Biochemist: The target is a nucleotidyltransferase domain-containing protein from Chloroflexota, possibly just one domain of it: MNNKLRKAKLDAQDTRIARRFKKKLRQRLEILSLTVFGSRARGDASPESDMDVFIEVPVLTPDVRTAISEAAWEVSLDSGVVVSTIVTTPDEIRDGPMGANPLLISIEREGVPV

The starting design is a 75-residue minibinder: MIFFVKFIARVRRKFRNEEQRELYREFLELVEEVLSDDAVERVDRGFEYADEKGMEPFQVLRIMVRMLRREKAQQ

Predicted structure:
Amino acid sequence: MNNKLRKAKLDAQDTRIARRFKKKLRQRLEILSLTVFGSRARGDASPESDMDVFIEVPVLTPDVRTAISEAAWEVSLDSGVVVSTIVTTPDEIRDGPMGANPLLISIEREGVPV
Amino acid sequence: MIFFVKFIARVRRKFRNEEQRELYREFLELVEEVLSDDAVERVDRGFEYADEKGMEPFQVLRIMVRMLRREKAQQ
């Protein structure tokens, strides 16, 4: 089976949701990247599936965590699709446990950058 | 906590079926499990947002429960 033919793209609704989330985040903090992964990126999601979002920020503080959580809650309420986040930094990828996380390989293969 | 209490008063009197009752019960359990002042305040801000937008109460509850499940799983 050719994985390129099965590599998903976000449909119009999911694209709108992800872009709204990115916009809300950029109003509150600096982000380096925002990537949708998981079932909605693969194209095998149900309407009840969460939107899994991988976010890279320069520095992760309690204030940044709070801002990300609040934006995710607002988008989830607005859209009816729960936005679930994983947040990391370049330092965590380089020097921390995130660097060994197989999720990074999945995001490279299947993620949809927004 | 103002919007949380207002919301609870609205939904507890309007159960129409077992699904809505079970959803409400799960919500209360999740809030108790989170216990932190930050989580309670975040829930209240979520209800404030939903109230401003005029959202249907049990739809709000459904989303809140799913959000809280995810937050618990990530702890």

How does it sit?

Structural biologist: The structures and outcomes here are all model predictions, plausible but unconfirmed by experiment. The binder's third and fourth helices lie against a target helix bearing Trp73 and Leu77, which binder Ile63, Met64, Met67 and Leu68 help cover. Binder Arg45 pairs with target Glu70, Tyr49 hydrogen-bonds to target Asp78, and Arg66 and Arg70 pair with Asp50 in a target loop.

Biochemist: Is R45Y+Y49W+R70Y going to bind worse?

Structural biologist: Yes, it is predicted to be worse, with no reliable placement. The salt bridges from binder Arg45 and Arg70 and the Tyr49 hydroxyl all go at once. Aromatic rings probably suit these acidic partners poorly, but no single mutation can be blamed.

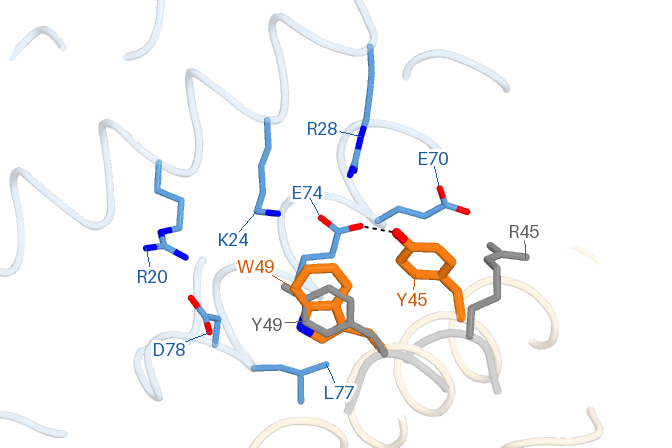
Y49W and R45Y near target Glu70, Glu74 and Asp78, with old side chains gray, new ones orange and target residues blue. Dashes in these pictures mark polar contacts in a single prediction; a bond that most other predictions lack is treated as absent in the text.

Biochemist: My colleague thinks L68F+E71D binds more poorly than the parent sequence. Is that true?

Structural biologist: No, predicted binding is comparable, so the parent stays. In the fourth helix, Phe68 rests against target Trp73 as leucine does. The shorter Asp71 loses glutamate's hydrogen bond and packing with that ring, at no evident net cost.

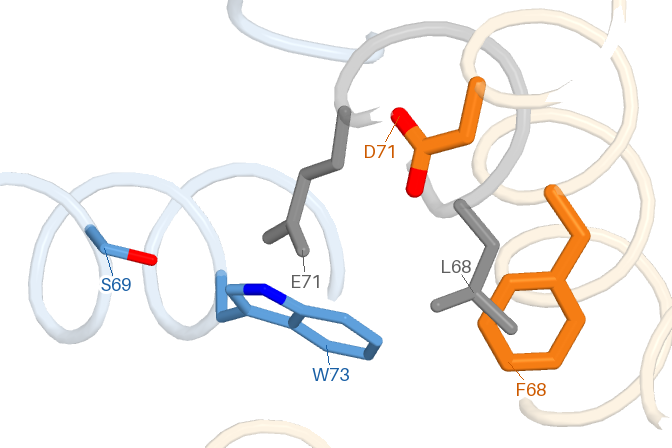
E71D and L68F beside target Ser69 and Trp73.

Biochemist: Should I expect G46R to leave binding intact, or change it?

Structural biologist: Expect a change for the better, and it is carried forward. Gly46, in the third helix, only grazes target Leu77, whereas arginine reaches Trp73. Its long side chain probably covers ring surface that glycine leaves bare.

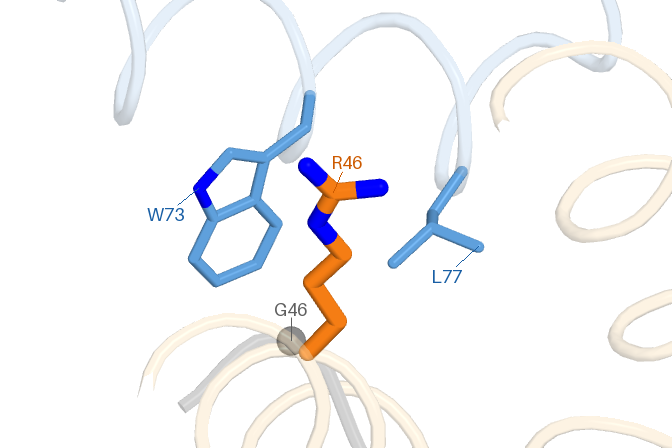
G46R with target Trp73 and Leu77.

Biochemist: Is V43I predicted to bind more strongly?

Structural biologist: No, it appears weaker and is dropped. Neither residue at this third-helix position makes lasting contact with the target, so the contacts don't explain the loss.

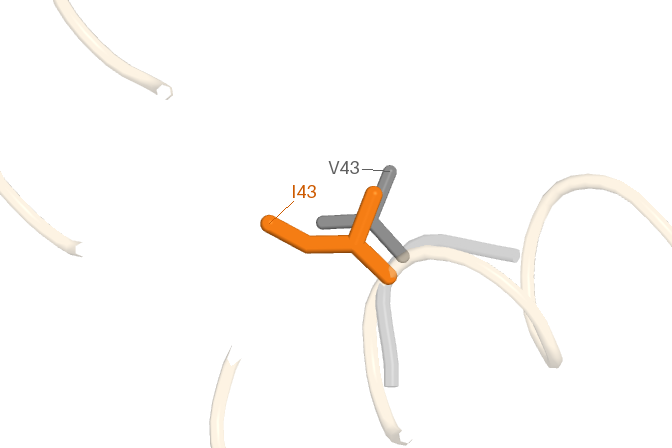
V43I, with no target residue close enough to draw.

Biochemist: Would you keep E32R+R46I+R70K or drop it?

Structural biologist: Keep it; predicted binding improves. Binder Ile46 packs against target Glu70 as well as Trp73, and Tyr49 gains a hydrogen bond to target Lys24. Lys70 retains the salt bridge to target Asp50 but gives up arginine's bonds to Asp52 and Ser84. Position 32, in the second helix, stays off the interface. The credit belongs to the set.

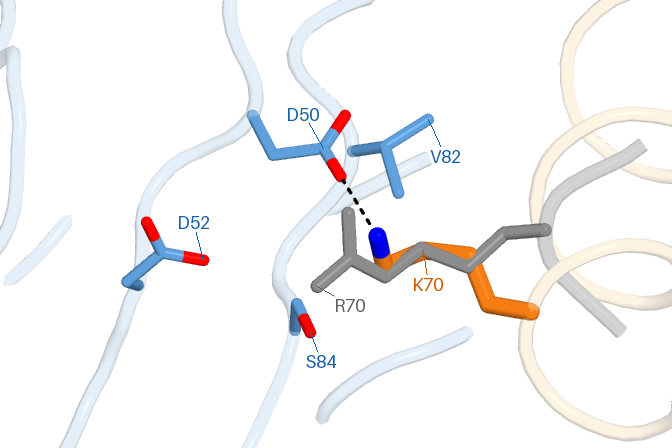
R70K with target Asp50, Asp52, Val82 and Ser84.

Biochemist: Will R42Y+I46G+M64F bind worse?

Structural biologist: Yes, far worse in the model. Binder Tyr42 settles against target Ser69, Glu70 and Trp73, which arginine only skims, and Phe64 adds Leu77 to its Trp73 contact. But Gly46 gives up isoleucine's packing, and Tyr49 loses target Lys24. Emptying position 46 is a plausible cause, given G46R, though it isn't isolated here.

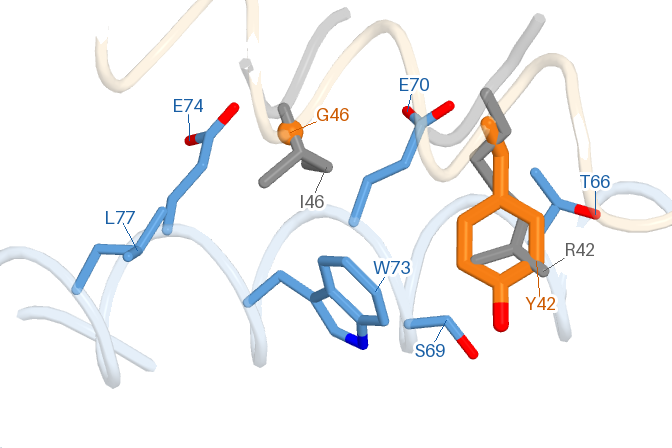
R42Y and I46G along target Ser69, Glu70, Trp73 and Leu77.

Biochemist: Is my colleague right that M55V+E71S is a poorer binder than the parent sequence?

Structural biologist: No, the two are predicted to be similar, and the parent stands. In the binder loop, Met55 lies against target Leu77 and Asp78, while valine just brushes Leu77. Ser71 loses glutamate's faint touch on target Trp73. Both contacts seem peripheral in this parent.

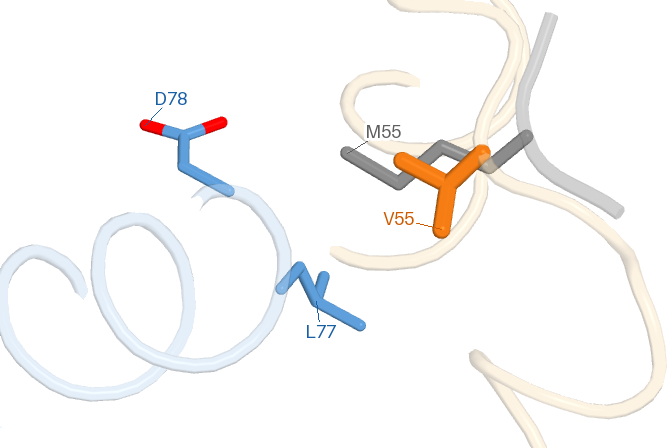
M55V beside target Leu77 and Asp78.

Biochemist: Does E71T leave binding intact, or change it?

Structural biologist: It leaves predicted binding intact and isn't adopted. Threonine also loses the marginal contact with target Trp73, which suggests that binder Glu71 contributes little at this stage.

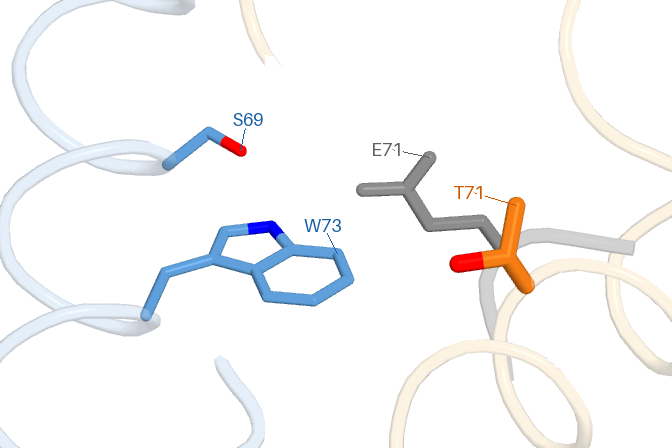
E71T near target Ser69 and Trp73.

Biochemist: Is M67A predicted to bind more strongly?

Structural biologist: Yes, it appears stronger and joins the parent sequence. Methionine in the fourth helix packs against target Trp73 and Val82, which alanine hardly reaches. Yet binder Ile46 gains target Glu74 and Leu77, and Glu71 now leans on Trp73 while Leu68 leaves it. Removing bulk may let the helices seat better.

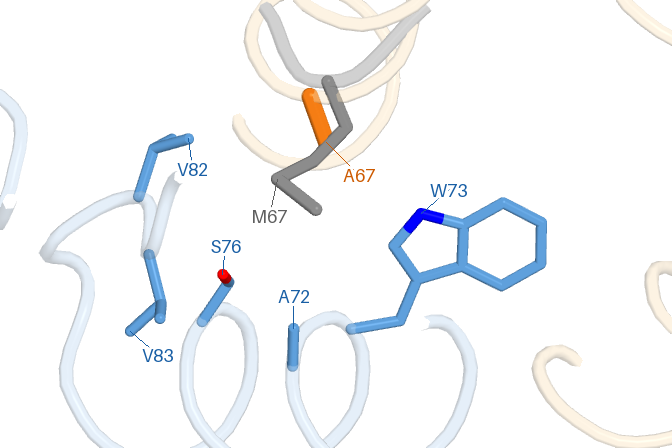
M67A facing target Ala72, Trp73, Ser76 and Val82.

Biochemist: Keep or drop R45M+Y49D?

Structural biologist: Drop it; predicted binding suffers badly, with no dependable docking. Methionine cannot replace the salt bridge from binder Arg45 to target Glu70. Aspartate removes the Tyr49 hydrogen bonds to target Lys24 and Asp78 and brings negative charge toward an acidic patch. Either could contribute.

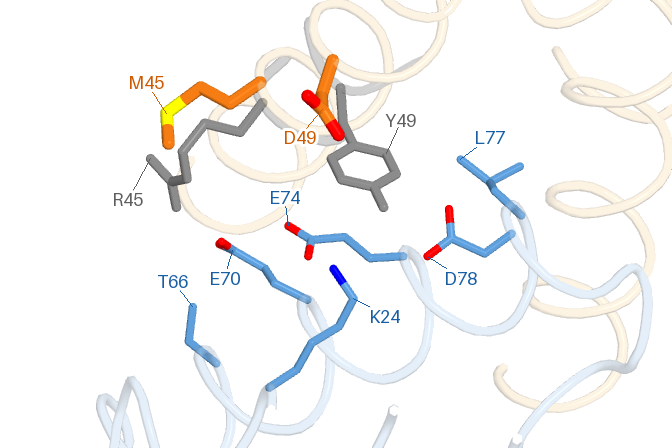
Y49D and R45M, laid onto the earlier design's pose, near target Lys24, Glu70 and Asp78.

Biochemist: Is A50F going to bind worse?

Structural biologist: Yes, much worse by prediction, and the model cannot place it with confidence. Binder Ala50, in the third helix, sits just within reach of target Leu77. There is probably no room for a ring.

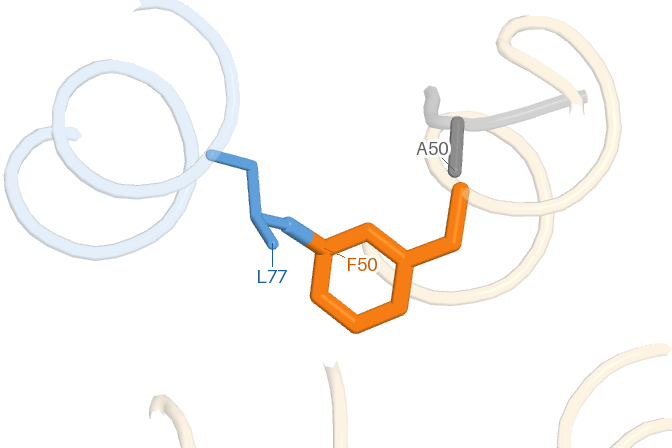
A50F next to target Leu77.

Biochemist: My colleague expects Y49S+A67W+Q74T to bind more poorly. Do you agree?

Structural biologist: Yes, the prediction is far poorer, without a trustworthy binding position. Serine is too short to mimic binder Tyr49, tryptophan adds bulk where trimming to alanine helps, and threonine displaces Gln74, which hydrogen-bonds to target Ser84. Their separate effects are unknown.

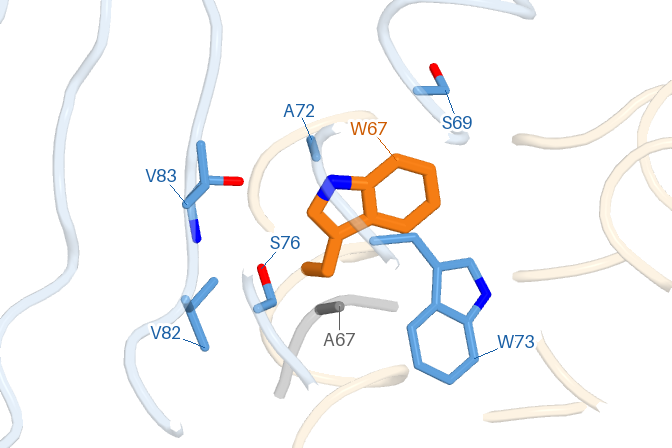
A67W among target Ser69, Trp73, Ser76 and Val82.

Biochemist: Should I expect I46M+Y49L+K70Y to preserve binding, or change it?

Structural biologist: Expect a large change for the worse; no convincing complex emerges. Leucine lacks the hydroxyl of binder Tyr49, and tyrosine lacks the charge Lys70 offers target Asp50. Methionine might also fit target Trp73 and Leu77 less well than Ile46, but these effects are entangled.

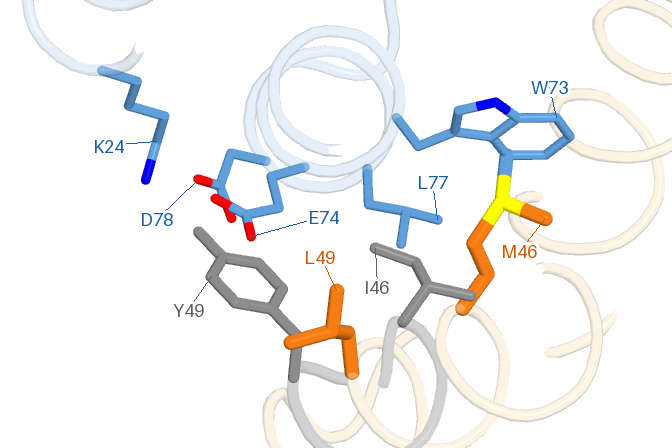
Y49L and I46M near target Lys24, Trp73, Leu77 and Asp78.

Biochemist: Is R45I predicted to bind more strongly?

Structural biologist: No, it appears far weaker, with no settled placement. This design isolates binder Arg45, whose salt bridge to target Glu70 a hydrophobic side chain cannot make. That pair looks like an anchor, consistent with the losses in the designs carrying tyrosine or methionine there.

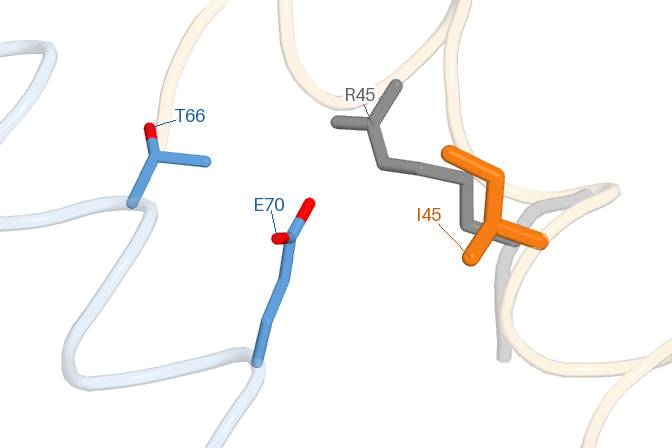
R45I opposite target Thr66 and Glu70.

Biochemist: Would you keep F47L+Q59Y?

Structural biologist: Keep it; modelled binding improves. Gln59, in the fourth helix, has no steady partner, whereas tyrosine packs against target Leu77 and Gly80 and hydrogen-bonds to their backbone, at the end of the target helix. Binder Arg42 also gains a salt bridge to target Glu70. Position 47 stays off the interface, so Tyr59 is the likelier contributor, though it isn't tested alone.

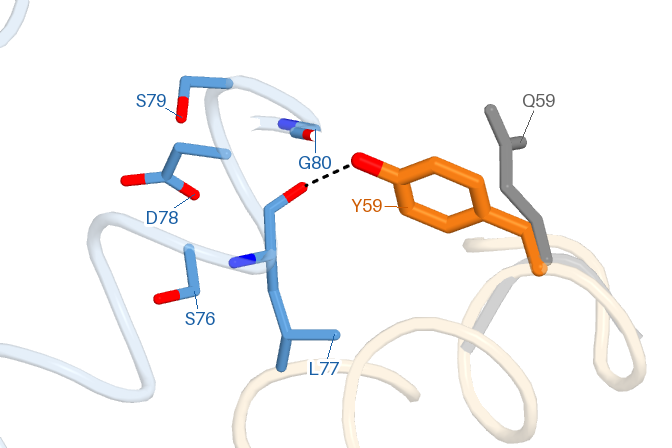
Q59Y beside target Leu77, Asp78 and Gly80.

Biochemist: Will M55F+R66F+E71K bind worse?

Structural biologist: Yes, it is computed to be far worse. Binder Phe55 keeps target Leu77 and Phe66 keeps Val82, but arginine's salt bridge to Asp50 and hydrogen bond to the Glu48 backbone vanish. Lys71 loses the hydrogen bonds that glutamate now makes to target Ser69 and Trp73, and binder Arg42 loses its Glu70 bridge. Added packing elsewhere apparently cannot offset these polar losses.

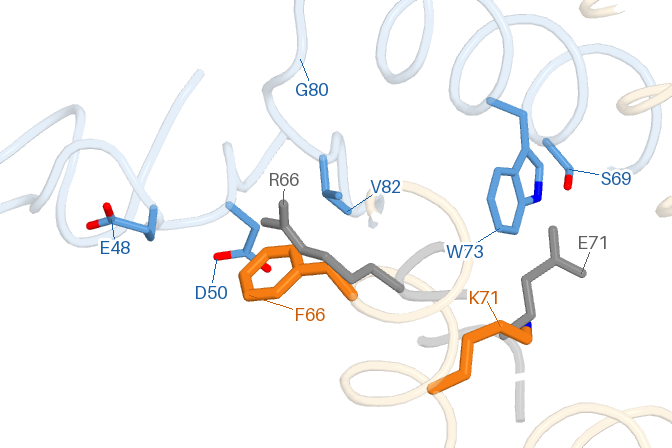
R66F and E71K with target Glu48, Asp50, Ser69 and Trp73.

Biochemist: My colleague suspects Y49D alone binds more poorly than the parent sequence. Is that so?

Structural biologist: Yes, it is predicted to be weaker, though it still docks. Tyrosine hydrogen-bonds to target Lys24 and Asp78 and packs against Glu74 and Asp78; aspartate instead sets a like charge beside Asp78. Binder Lys53 picks up a salt bridge to Asp78, seemingly too little to compensate.

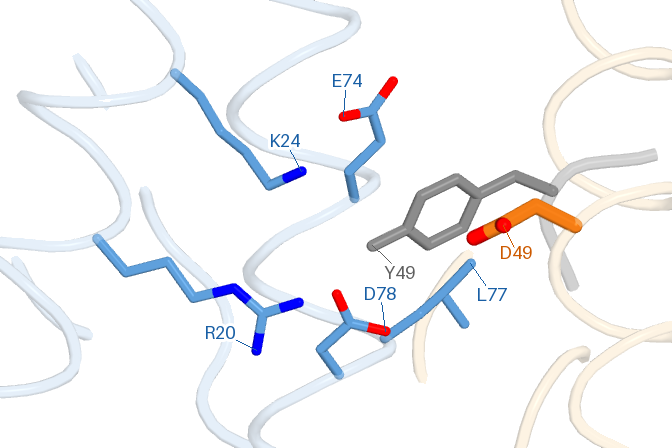
Y49D among target Lys24, Glu74, Leu77 and Asp78.

Biochemist: Does Y49V+I63V+E71R leave binding intact, or change it?

Structural biologist: It changes predicted binding greatly for the worse, leaving the placement uncertain. Binder Val49 cannot make tyrosine's hydrogen bonds, Val63 shortens a side chain that covers target Ser76, Leu77 and Gly80, and Arg71 reverses a charge beside Ser69 and Trp73. Losing Tyr49 is a likely factor, but not a proven one.

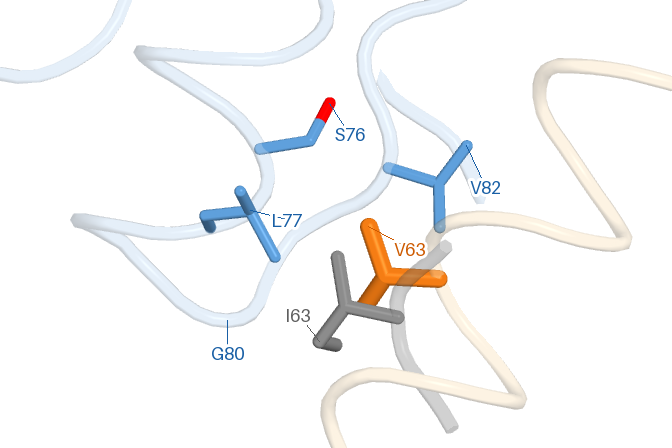
I63V against target Ser76, Leu77, Gly80 and Val82.

Biochemist: Is A50I predicted to bind more strongly?

Structural biologist: No, it appears far weaker. Isoleucine does pack against target Leu77, which alanine merely grazes, and the fourth helix gains contacts. But binder Arg42 loses target Thr66, Glu70 and Trp73. Together with A50F, this suggests that bulk here pushes the third helix out of position.

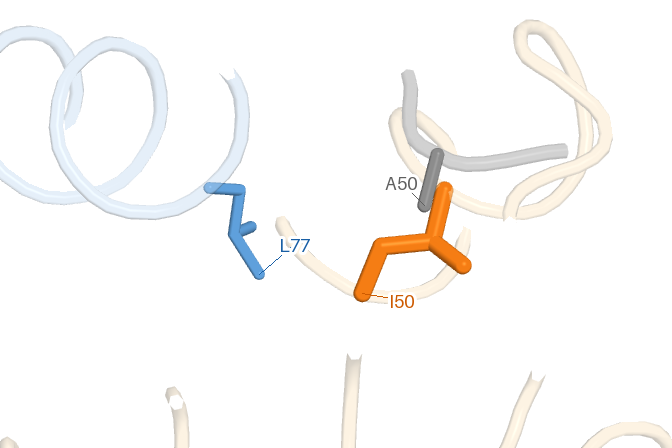
A50I against target Leu77.

Biochemist: Which design comes out best overall?

Structural biologist: The one reached with F47L+Q59Y, which has a confidently modelled interface and is predicted to bind far better than the start. It carries E32R+G46I+F47L+Q59Y+M67A+R70K: MIFFVKFIARVRRKFRNEEQRELYREFLELVREVLSDDAVERVDRILEYADEKGMEPFYVLRIMVRALRKEKAQQ

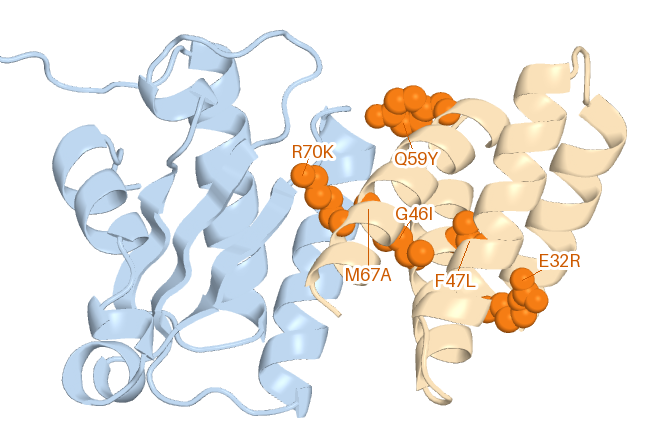
The final complex, with the target pale blue, the binder pale orange and side chains that differ from the start as orange spheres.

Biochemist: What does this target want from a binder?

Structural biologist: The predictions favor a hydrophobic cover over target Trp73 and Leu77, supplied by binder Ile46, Val60, Ile63 and Met64, with Tyr59 adding packing and backbone hydrogen bonds at the edge. Around it they favor positive side chains facing the target's acids: Arg45 and Arg42 at Glu70, and Arg66 and Lys70 at Asp50. Binder position 49 does best as tyrosine, spanning target Lys24 and Asp78.

They also favor small residues at binder positions 50 and 67. Positions 55, 68 and 71 tolerate some substitutions, at least in the earlier parents. Avoid removing the charge at 45, placing an acid at 49, leaving glycine at 46, enlarging Ala50 or swapping Val43 for isoleucine. Aromatics at 66 or 70 look unfavorable too, though that evidence comes only from combined mutations.